Mutating a minibinder against a Spirosoma response regulator

The target is a response regulator from Spirosoma, or possibly one domain of it: MGNIQFCIYAVDDDEDDRYLIQEALKPYSDCSVTFFNDGESLLDDLLNSPEGKLPALILLDLDMPRVDGYKVLRTLKTNPNLNFIPILVLTATRSEETVHKAYRLGANTFMSKPSSFKEMTQLFQLMYTYWLKTVHIPNNP

The starting binder has this sequence: MNRLERAIEKFAEEMEKKIDSPKVEETQLKIIEEFIESLMYMLEYQSGEDSPDKIALMKKLEKLLEKAKKKREEVLAQ

The predicted pose of the binder on its target:
Amino acid sequence: MGNIQFCIYAVDDDEDDRYLIQEALKPYSDCSVTFFNDGESLLDDLLNSPEGKLPALILLDLDMPRVDGYKVLRTLKTNPNLNFIPILVLTATRSEETVHKAYRLGANTFMSKPSSFKEMTQLFQLMYTYWLKTVHIPNNP
Amino acid sequence: MNRLERAIEKFAEEMEKKIDSPKVEETQLKIIEEFIESLMYMLEYQSGEDSPDKIALMKKLEKLLEKAKKKREEVLAQ
Repeated sequence: MGNIQFCIYAVDDDEDDRYLIQEALKPYSDCSVTFFNDGESLLDDLLNSPEGKLPALILLDLDMPRVDGYKVLRTLKTNPNLNFIPILVLTATRSEETVHKAYRLGANTFMSKPSSFKEMTQLFQLMYTYWLKTVHIPNNP
Repeated sequence: MNRLERAIEKFAEEMEKKIDSPKVEETQLKIIEEFIESLMYMLEYQSGEDSPDKIALMKKLEKLLEKAKKKREEVLAQ
């Protein structure tokens, strides 16, 4: 029985996408996910959290109608207490313009949102390997 | 080489193993390609000047991306 080591925050207002994300994370017993249906609730939680309770990774959907996801990116990445948290943009809308804008604002990864469970599982294997296991490996000189 | 670059390099080695697997699926390769591209963007947008290590790593990622694309063509042709 594994202990939770990685708390993931996911901002997505689509219940089907939330289900796919939750199911894709089930194999990783050391991960938990907390869902937010808008950027304002995410920001409120992060700005009021004790430092030791911050997530290891934020999954951010840019297609939410009530919250400008680019504003969320800018707010997190200009705050010195939050700017170290990796942000993976996972969105159905992809264009050269949106990709460049997301990276300019500080996104750490930009990926197309998979529409199937199989593809979501494959994506999360890469995300887990890179963002949770590889990036957190101690630096050896 | 900074911490970001070391993490990218280590991950690239793991991705090469996945690309080389005889069991790799076309959908896995599409996602691997997009993830490699994302790492290239992240490396491009990091602050600071192009160091020899950064340039070499970018070239390694470019080669890995091409390898993944070739493998996906092979898988689709089966």

Every structure here, and every reported effect on binding, comes from computation rather than experiment.

The starting binder is our reference, and the first design makes I32T/Y45F, both in its second helix. I32 touches the target's L126, while Y45 hydrogen-bonds to the target's H100 and lies against Y103 and R104. Is this variant predicted to bind worse? No, about equally, so the reference stays. T32 only grazes L126, and F45 keeps Y103 and R104 but loses the hydrogen bond. Neither that bond nor the full bulk of I32 seems essential.

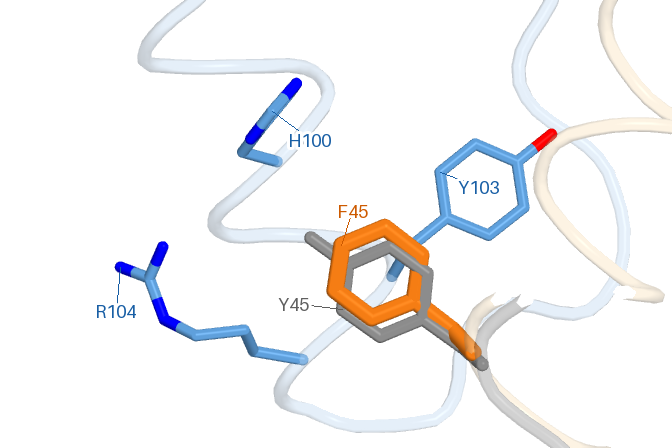
Y45F beside the target's H100, Y103 and R104, with the old side chain gray, the new one orange and target residues blue. In every panel, a dashed line is a polar contact in that particular model; some don't hold up in repeat predictions, and the text doesn't count them.

The binder's F35, midway along the second helix, meets the target's M111, L126, M127 and Y130. What happens to predicted binding with F35L? It gets weaker. Leucine keeps M111 and L126 but no longer reaches M127 or Y130, so this hydrophobic patch probably needs the larger ring to fill it.

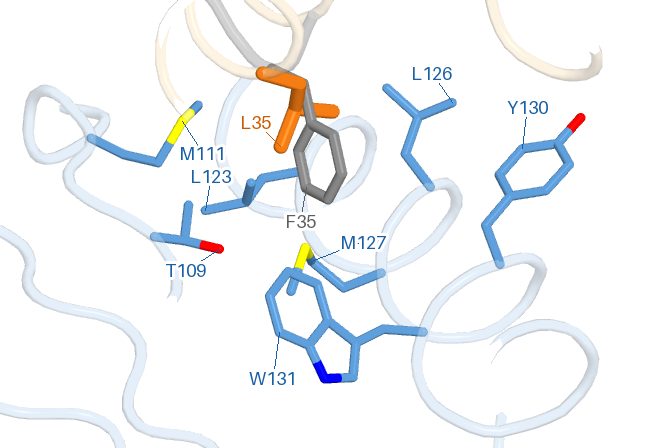
F35L among the target's M111, L126, M127 and Y130.

One turn along, the binder's S38 touches the target's T109 and makes a backbone hydrogen bond with Y103. Would you rate S38F as positive, negative or null for predicted affinity? Strongly negative. The modelling finds no reliable placement for the binder, so there are no new contacts to read. A broad, rigid ring may simply not fit here.

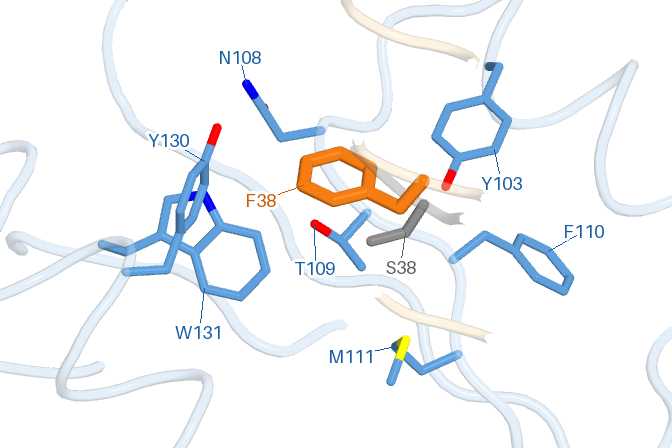
S38F with the target's Y103, T109 and F110.

Y45T replaces the binder's tyrosine beside the target's H100, Y103 and R104. Could you tell me whether it improves the computed affinity? No, affinity drops. Threonine just brushes Y103. Since phenylalanine was tolerated, the likely loss is the ring's broad surface rather than its hydrogen bond.

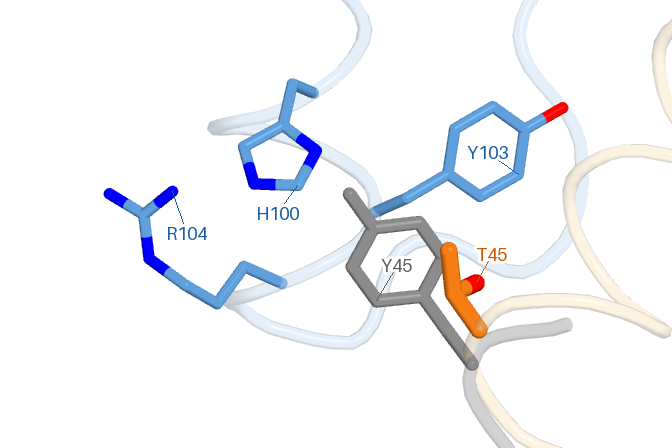
Y45T near the target's H100, Y103 and R104.

K10E/L39E changes a first-helix lysine that touches the target's T134 and a second-helix leucine that touches its Y130. Does the pair enhance modelled binding? No, it reduces it. E10 has no lasting target contact, while E39 still lies against Y130. A charge may be costly against that ring, but either mutation could be responsible.

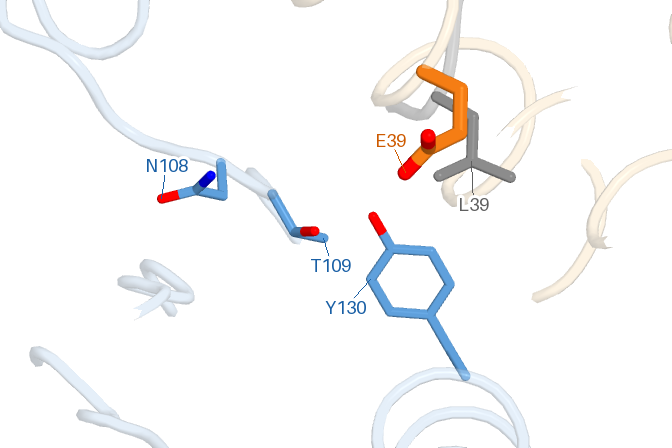
L39E beside the target's N108, T109 and Y130.

Next comes F11M/E25L. The binder's F11, in the first helix, rests against the target's L126, T129 and Y130. Its E25, in the loop between the helices, forms a salt bridge with the target's K118 and a hydrogen bond with Q122. Should we expect this variant to bind worse? Yes, much worse. M11 keeps only Y130, and L25 merely skims Q122. Packing and charge pairing disappear together, so we cannot divide the blame.

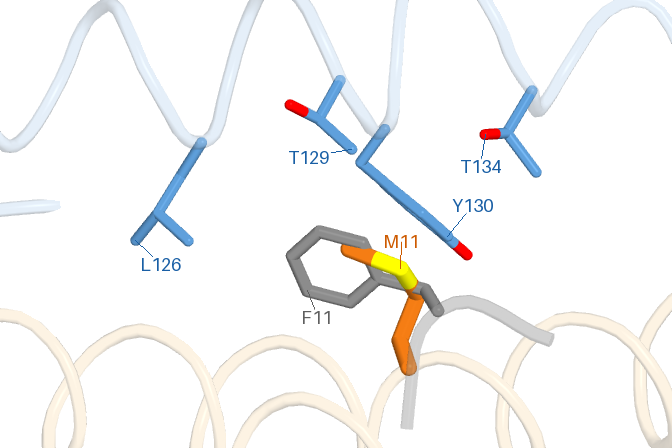
F11M with the target's L126, T129 and Y130.

F11W/K18A enlarges that same first-helix ring and shortens a lysine, both of which touch the target's L126. What happens to computed binding? It weakens. W11 contacts Y130, W131 and V135, leaving L126 and T129, and A18 makes no consistent contact. Uncovering L126 may be the cost, though neither mutation is isolated.

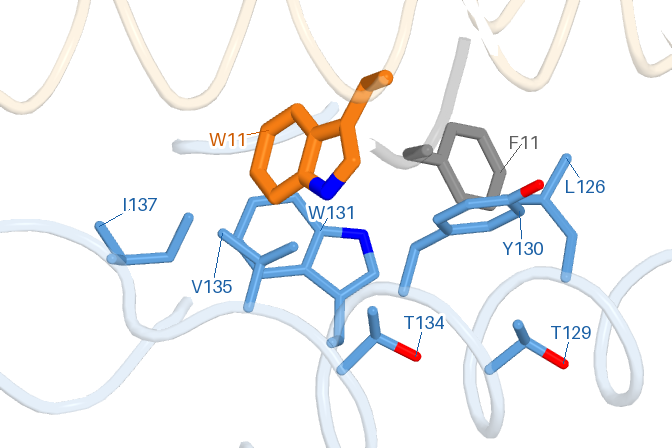
F11W among the target's L126, Y130, W131 and V135.

Early in the second helix, the binder's T27 touches the target's E119 and hydrogen-bonds to Q122. Is T27S positive, negative or null for predicted affinity? Null, most likely, and it is not kept. Serine loses E119 but retains the hydrogen bond, suggesting that threonine's methyl group adds little here.

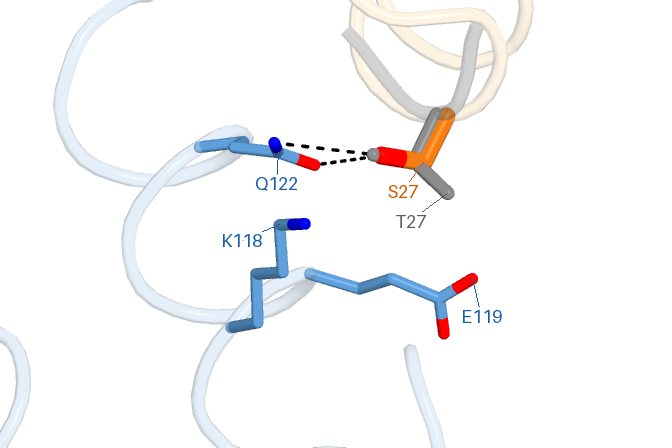
T27S near the target's E119 and Q122.

R6E/A7L alters the first helix, where R6 has no regular target contact and A7 touches the target's V135. Can you say whether the modelled affinity improves? No, it drops. E6 stays clear of the target, L7 only grazes T134, and the binder's F11, K18 and I32 each lose a contact. Leucine may unsettle the helix's seating, although the charge reversal could also matter.

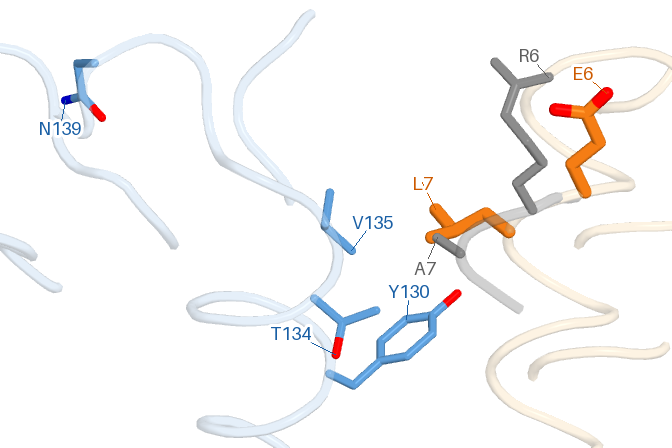
A7L and R6E with the target's Y130, T134 and V135.

M15F/E25D changes a first-helix methionine touching the target's L126 and the loop glutamate bonded to its K118 and Q122. Is this design predicted to enhance binding? No, it reduces it greatly. F15 lies against Y130 instead of L126, and D25 hardly reaches either partner. Aspartate keeps the charge but may be too short, and the new ring may also crowd the binder's F11, which loses L126 and T129.

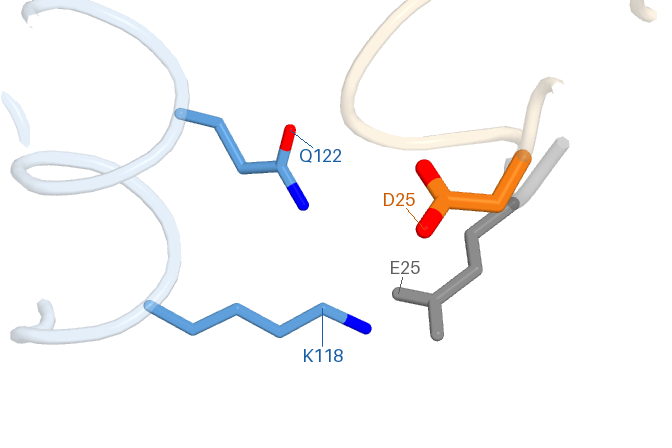
E25D beside the target's K118 and Q122.

E25R changes only that loop glutamate, the partner of the target's K118 and Q122. Is the variant going to bind worse in the model? Yes, far worse. Arginine finds no stable contact, and its positive charge probably repels K118. This single mutation suggests that losing E25 also hurt the two earlier designs that replaced it.

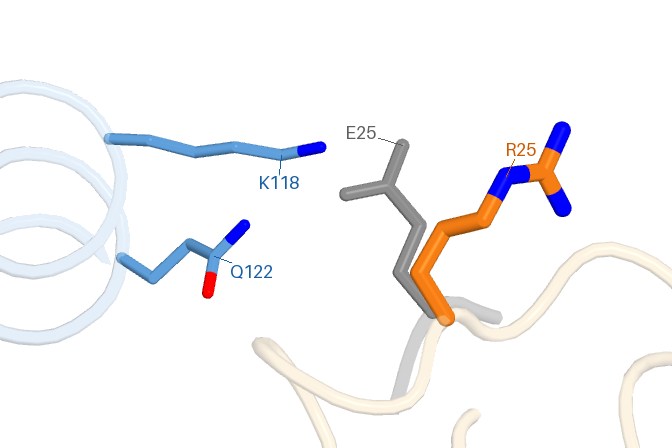
E25R with the target's K118 and Q122.

The binder's I31, in the second helix, touches the target's E119, Q122 and L123. What happens to predicted binding with I31A? It is roughly unchanged, so the reference stands. Alanine still meets Q122 and L123. The binder's E25 and T27 lose their hydrogen bonds to Q122, but its K30 gains a salt bridge with E119, which may compensate.

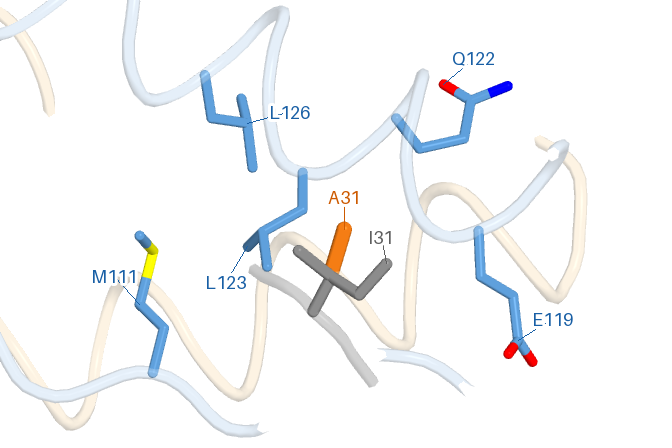
I31A near the target's E119, Q122 and L123.

Now A7L comes alone, replacing the alanine that touches the target's V135. How would you rate it for computed affinity: positive, negative or null? Negative, most likely. Leucine keeps V135, but the binder's E14, M15 and K18 now meet Y130, while F11 leaves L126 and T129. The bulky hydrophobic group seems to shift the first helix, and could explain the R6E/A7L result by itself.

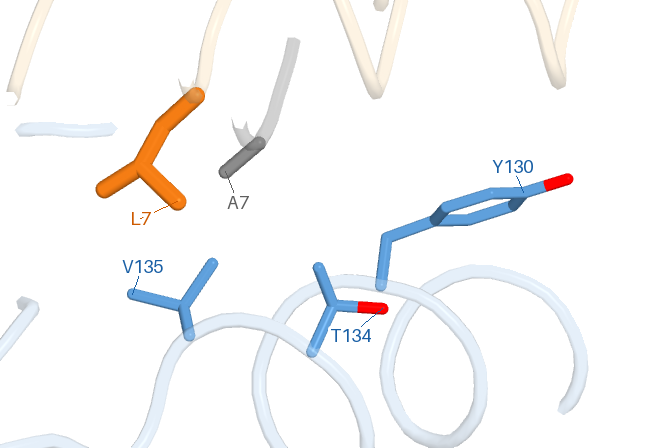
A7L beside the target's Y130, T134 and V135.

Y45I puts isoleucine in place of the binder's ring at the target's H100, Y103 and R104. Would you tell me whether predicted affinity improves? No, it falls steeply. Isoleucine retains only Y103, so hydrophobicity alone apparently cannot replace a flat aromatic face. The contacts do not explain why it fares worse than threonine.

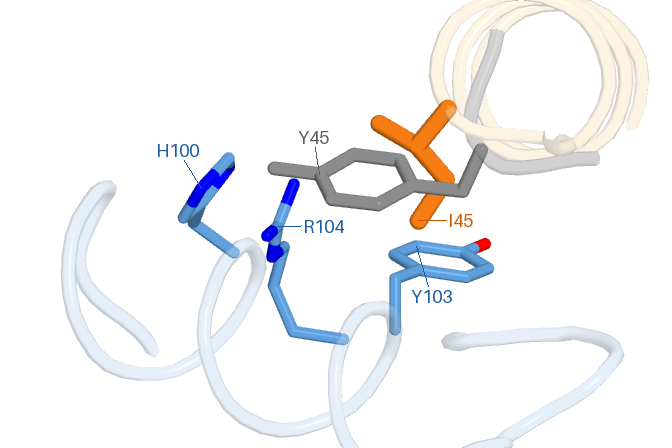
Y45I near the target's H100, Y103 and R104.

A7D places a short acidic side chain where the binder's alanine touches the target's V135. Does it enhance modelled binding? Yes, and this design becomes the reference. Aspartate keeps V135 and adds Y130 and T134. A compact polar group may suit this spot, near two hydroxyl-bearing target residues, better than leucine does, although it makes no identified hydrogen bond or salt bridge.

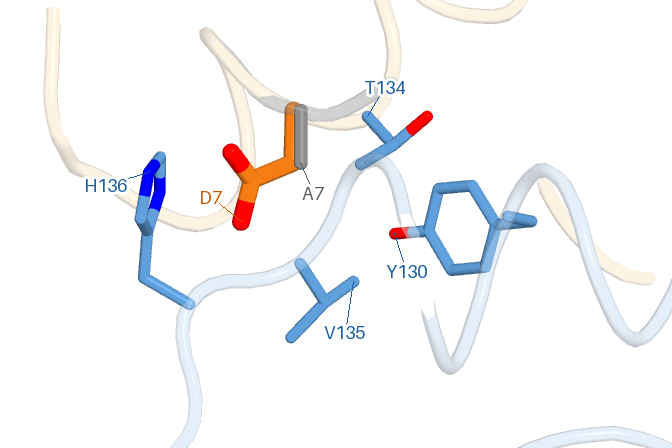
A7D with the target's Y130, T134 and V135.

On this new reference, S38Q/Y41L changes two second-helix residues: S38 touches the target's T109, and Y41 covers its V99, H100 and Y103. Is the variant expected to bind worse? No, better, and both mutations join the reference. Q38 hydrogen-bonds to Y103 and reaches F110, while L41 keeps only Y103. The binder's M42 gains Y103 and T109, and its Y45 adds packing against H100, though its E34 loses M111 and S112. Flexible glutamine and smaller leucine may let the helix settle around Y103, but neither can be credited alone.

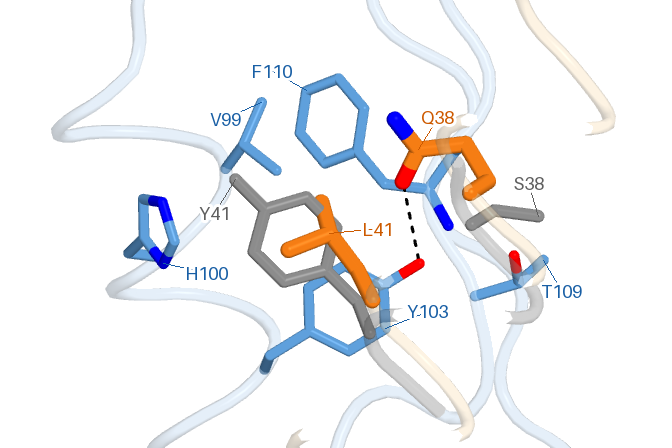
S38Q and Y41L among the target's V99, H100, Y103, T109 and F110.

The binder's M42 now sits among the target's Y103, T109, Y130 and W131. What happens to computed binding if we go with M42Y? It gets weaker. Tyrosine hydrogen-bonds to N108 but gives up T109 and Y130, and the binder's Q46 loses its hydrogen bonds to the backbone of the target's A107 and N108. A stiff ring probably follows this pocket less well than methionine.

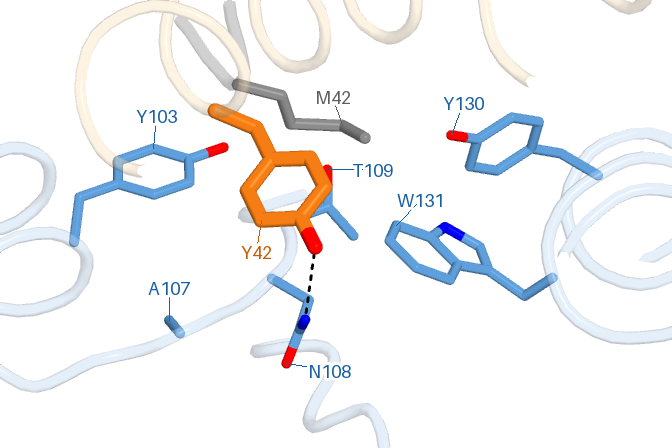
M42Y with the target's Y103, N108, T109, Y130 and W131.

T27S/M42Y changes the reference's methionine in that pocket along with its threonine at the target's E119 and Q122. Is the pair positive, negative or null for predicted affinity? Strongly negative. S27 keeps only its bond to Q122. Y42 touches Y103 and bonds to N108, but now misses W131 as well, and the binder's E37 loses a salt bridge with the target's R94. T27S was harmless on the starting binder, so its cost may depend on the surrounding mutations.

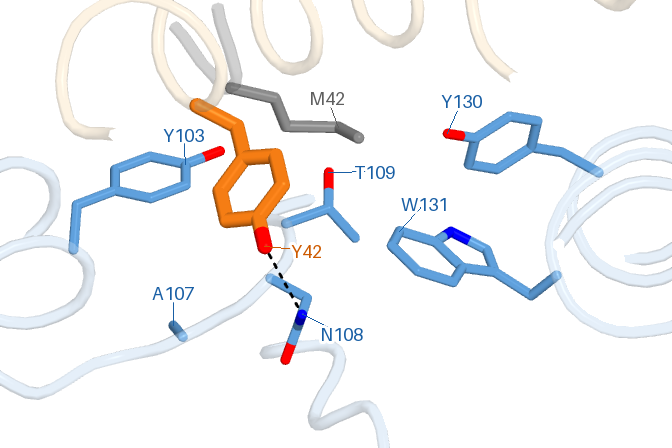
M42Y, from the T27S/M42Y design, near the target's Y103, N108 and W131.

M42H offers a smaller, more polar ring in place of the binder's methionine among the target's Y103, T109, Y130 and W131. Can you tell me whether it improves modelled affinity? No, affinity drops. Histidine touches N108 and bonds to its backbone, but abandons all four of methionine's partners, and the binder's Q46 again loses its backbone bonds. A new hydrogen bond apparently does not repay the lost packing.

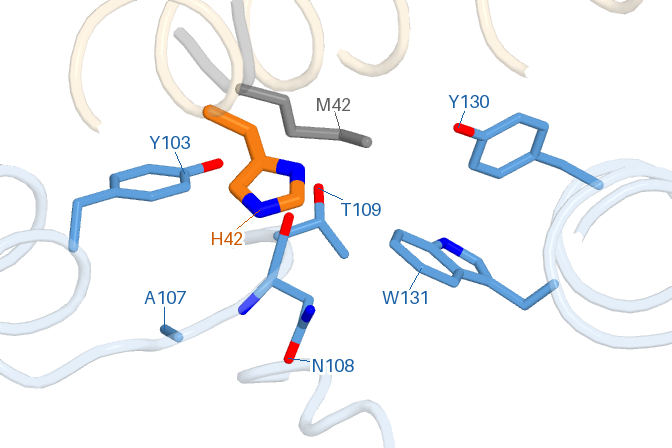
M42H beside the target's Y103, N108, Y130 and W131.

The best design overall carries A7D/S38Q/Y41L and is predicted, with a confidently modelled interface, to bind far better than the start: MNRLERDIEKFAEEMEKKIDSPKVEETQLKIIEEFIEQLMLMLEYQSGEDSPDKIALMKKLEKLLEKAKKKREEVLAQ

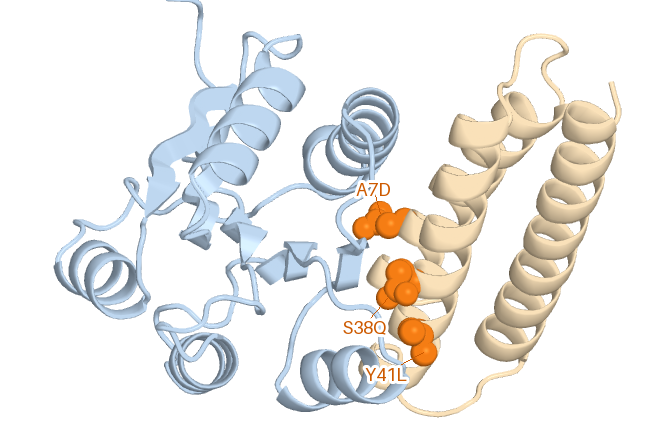
The whole final complex, with the target pale blue, the binder pale orange and side chains that differ from the start as orange spheres.

What does this target want from a binder? The predictions favor hydrophobic side chains shaped to the surface around its L126 and Y130. That means phenylalanine rather than leucine at binder position 35, and flexible methionine rather than tyrosine or histidine at 42. Keeping F11, M15 and L39 also looks prudent, although each was changed only alongside another residue. Position 45 needs an aromatic ring against the target's Y103 and R104, with the hydroxyl apparently optional and threonine or isoleucine best avoided.

Among polar contacts, the predictions favor glutamate at binder position 25, facing the target's K118 and Q122, and strongly disfavor arginine there. They prefer aspartate to alanine at 7, and both to leucine. Glutamine at 38 with leucine at 41 is favored as a pair around the target's Y103, while phenylalanine at 38 should be avoided. Binder positions 27, 31 and 32 accepted smaller side chains in the starting design with no predicted gain, but that tolerance may not survive other mutations.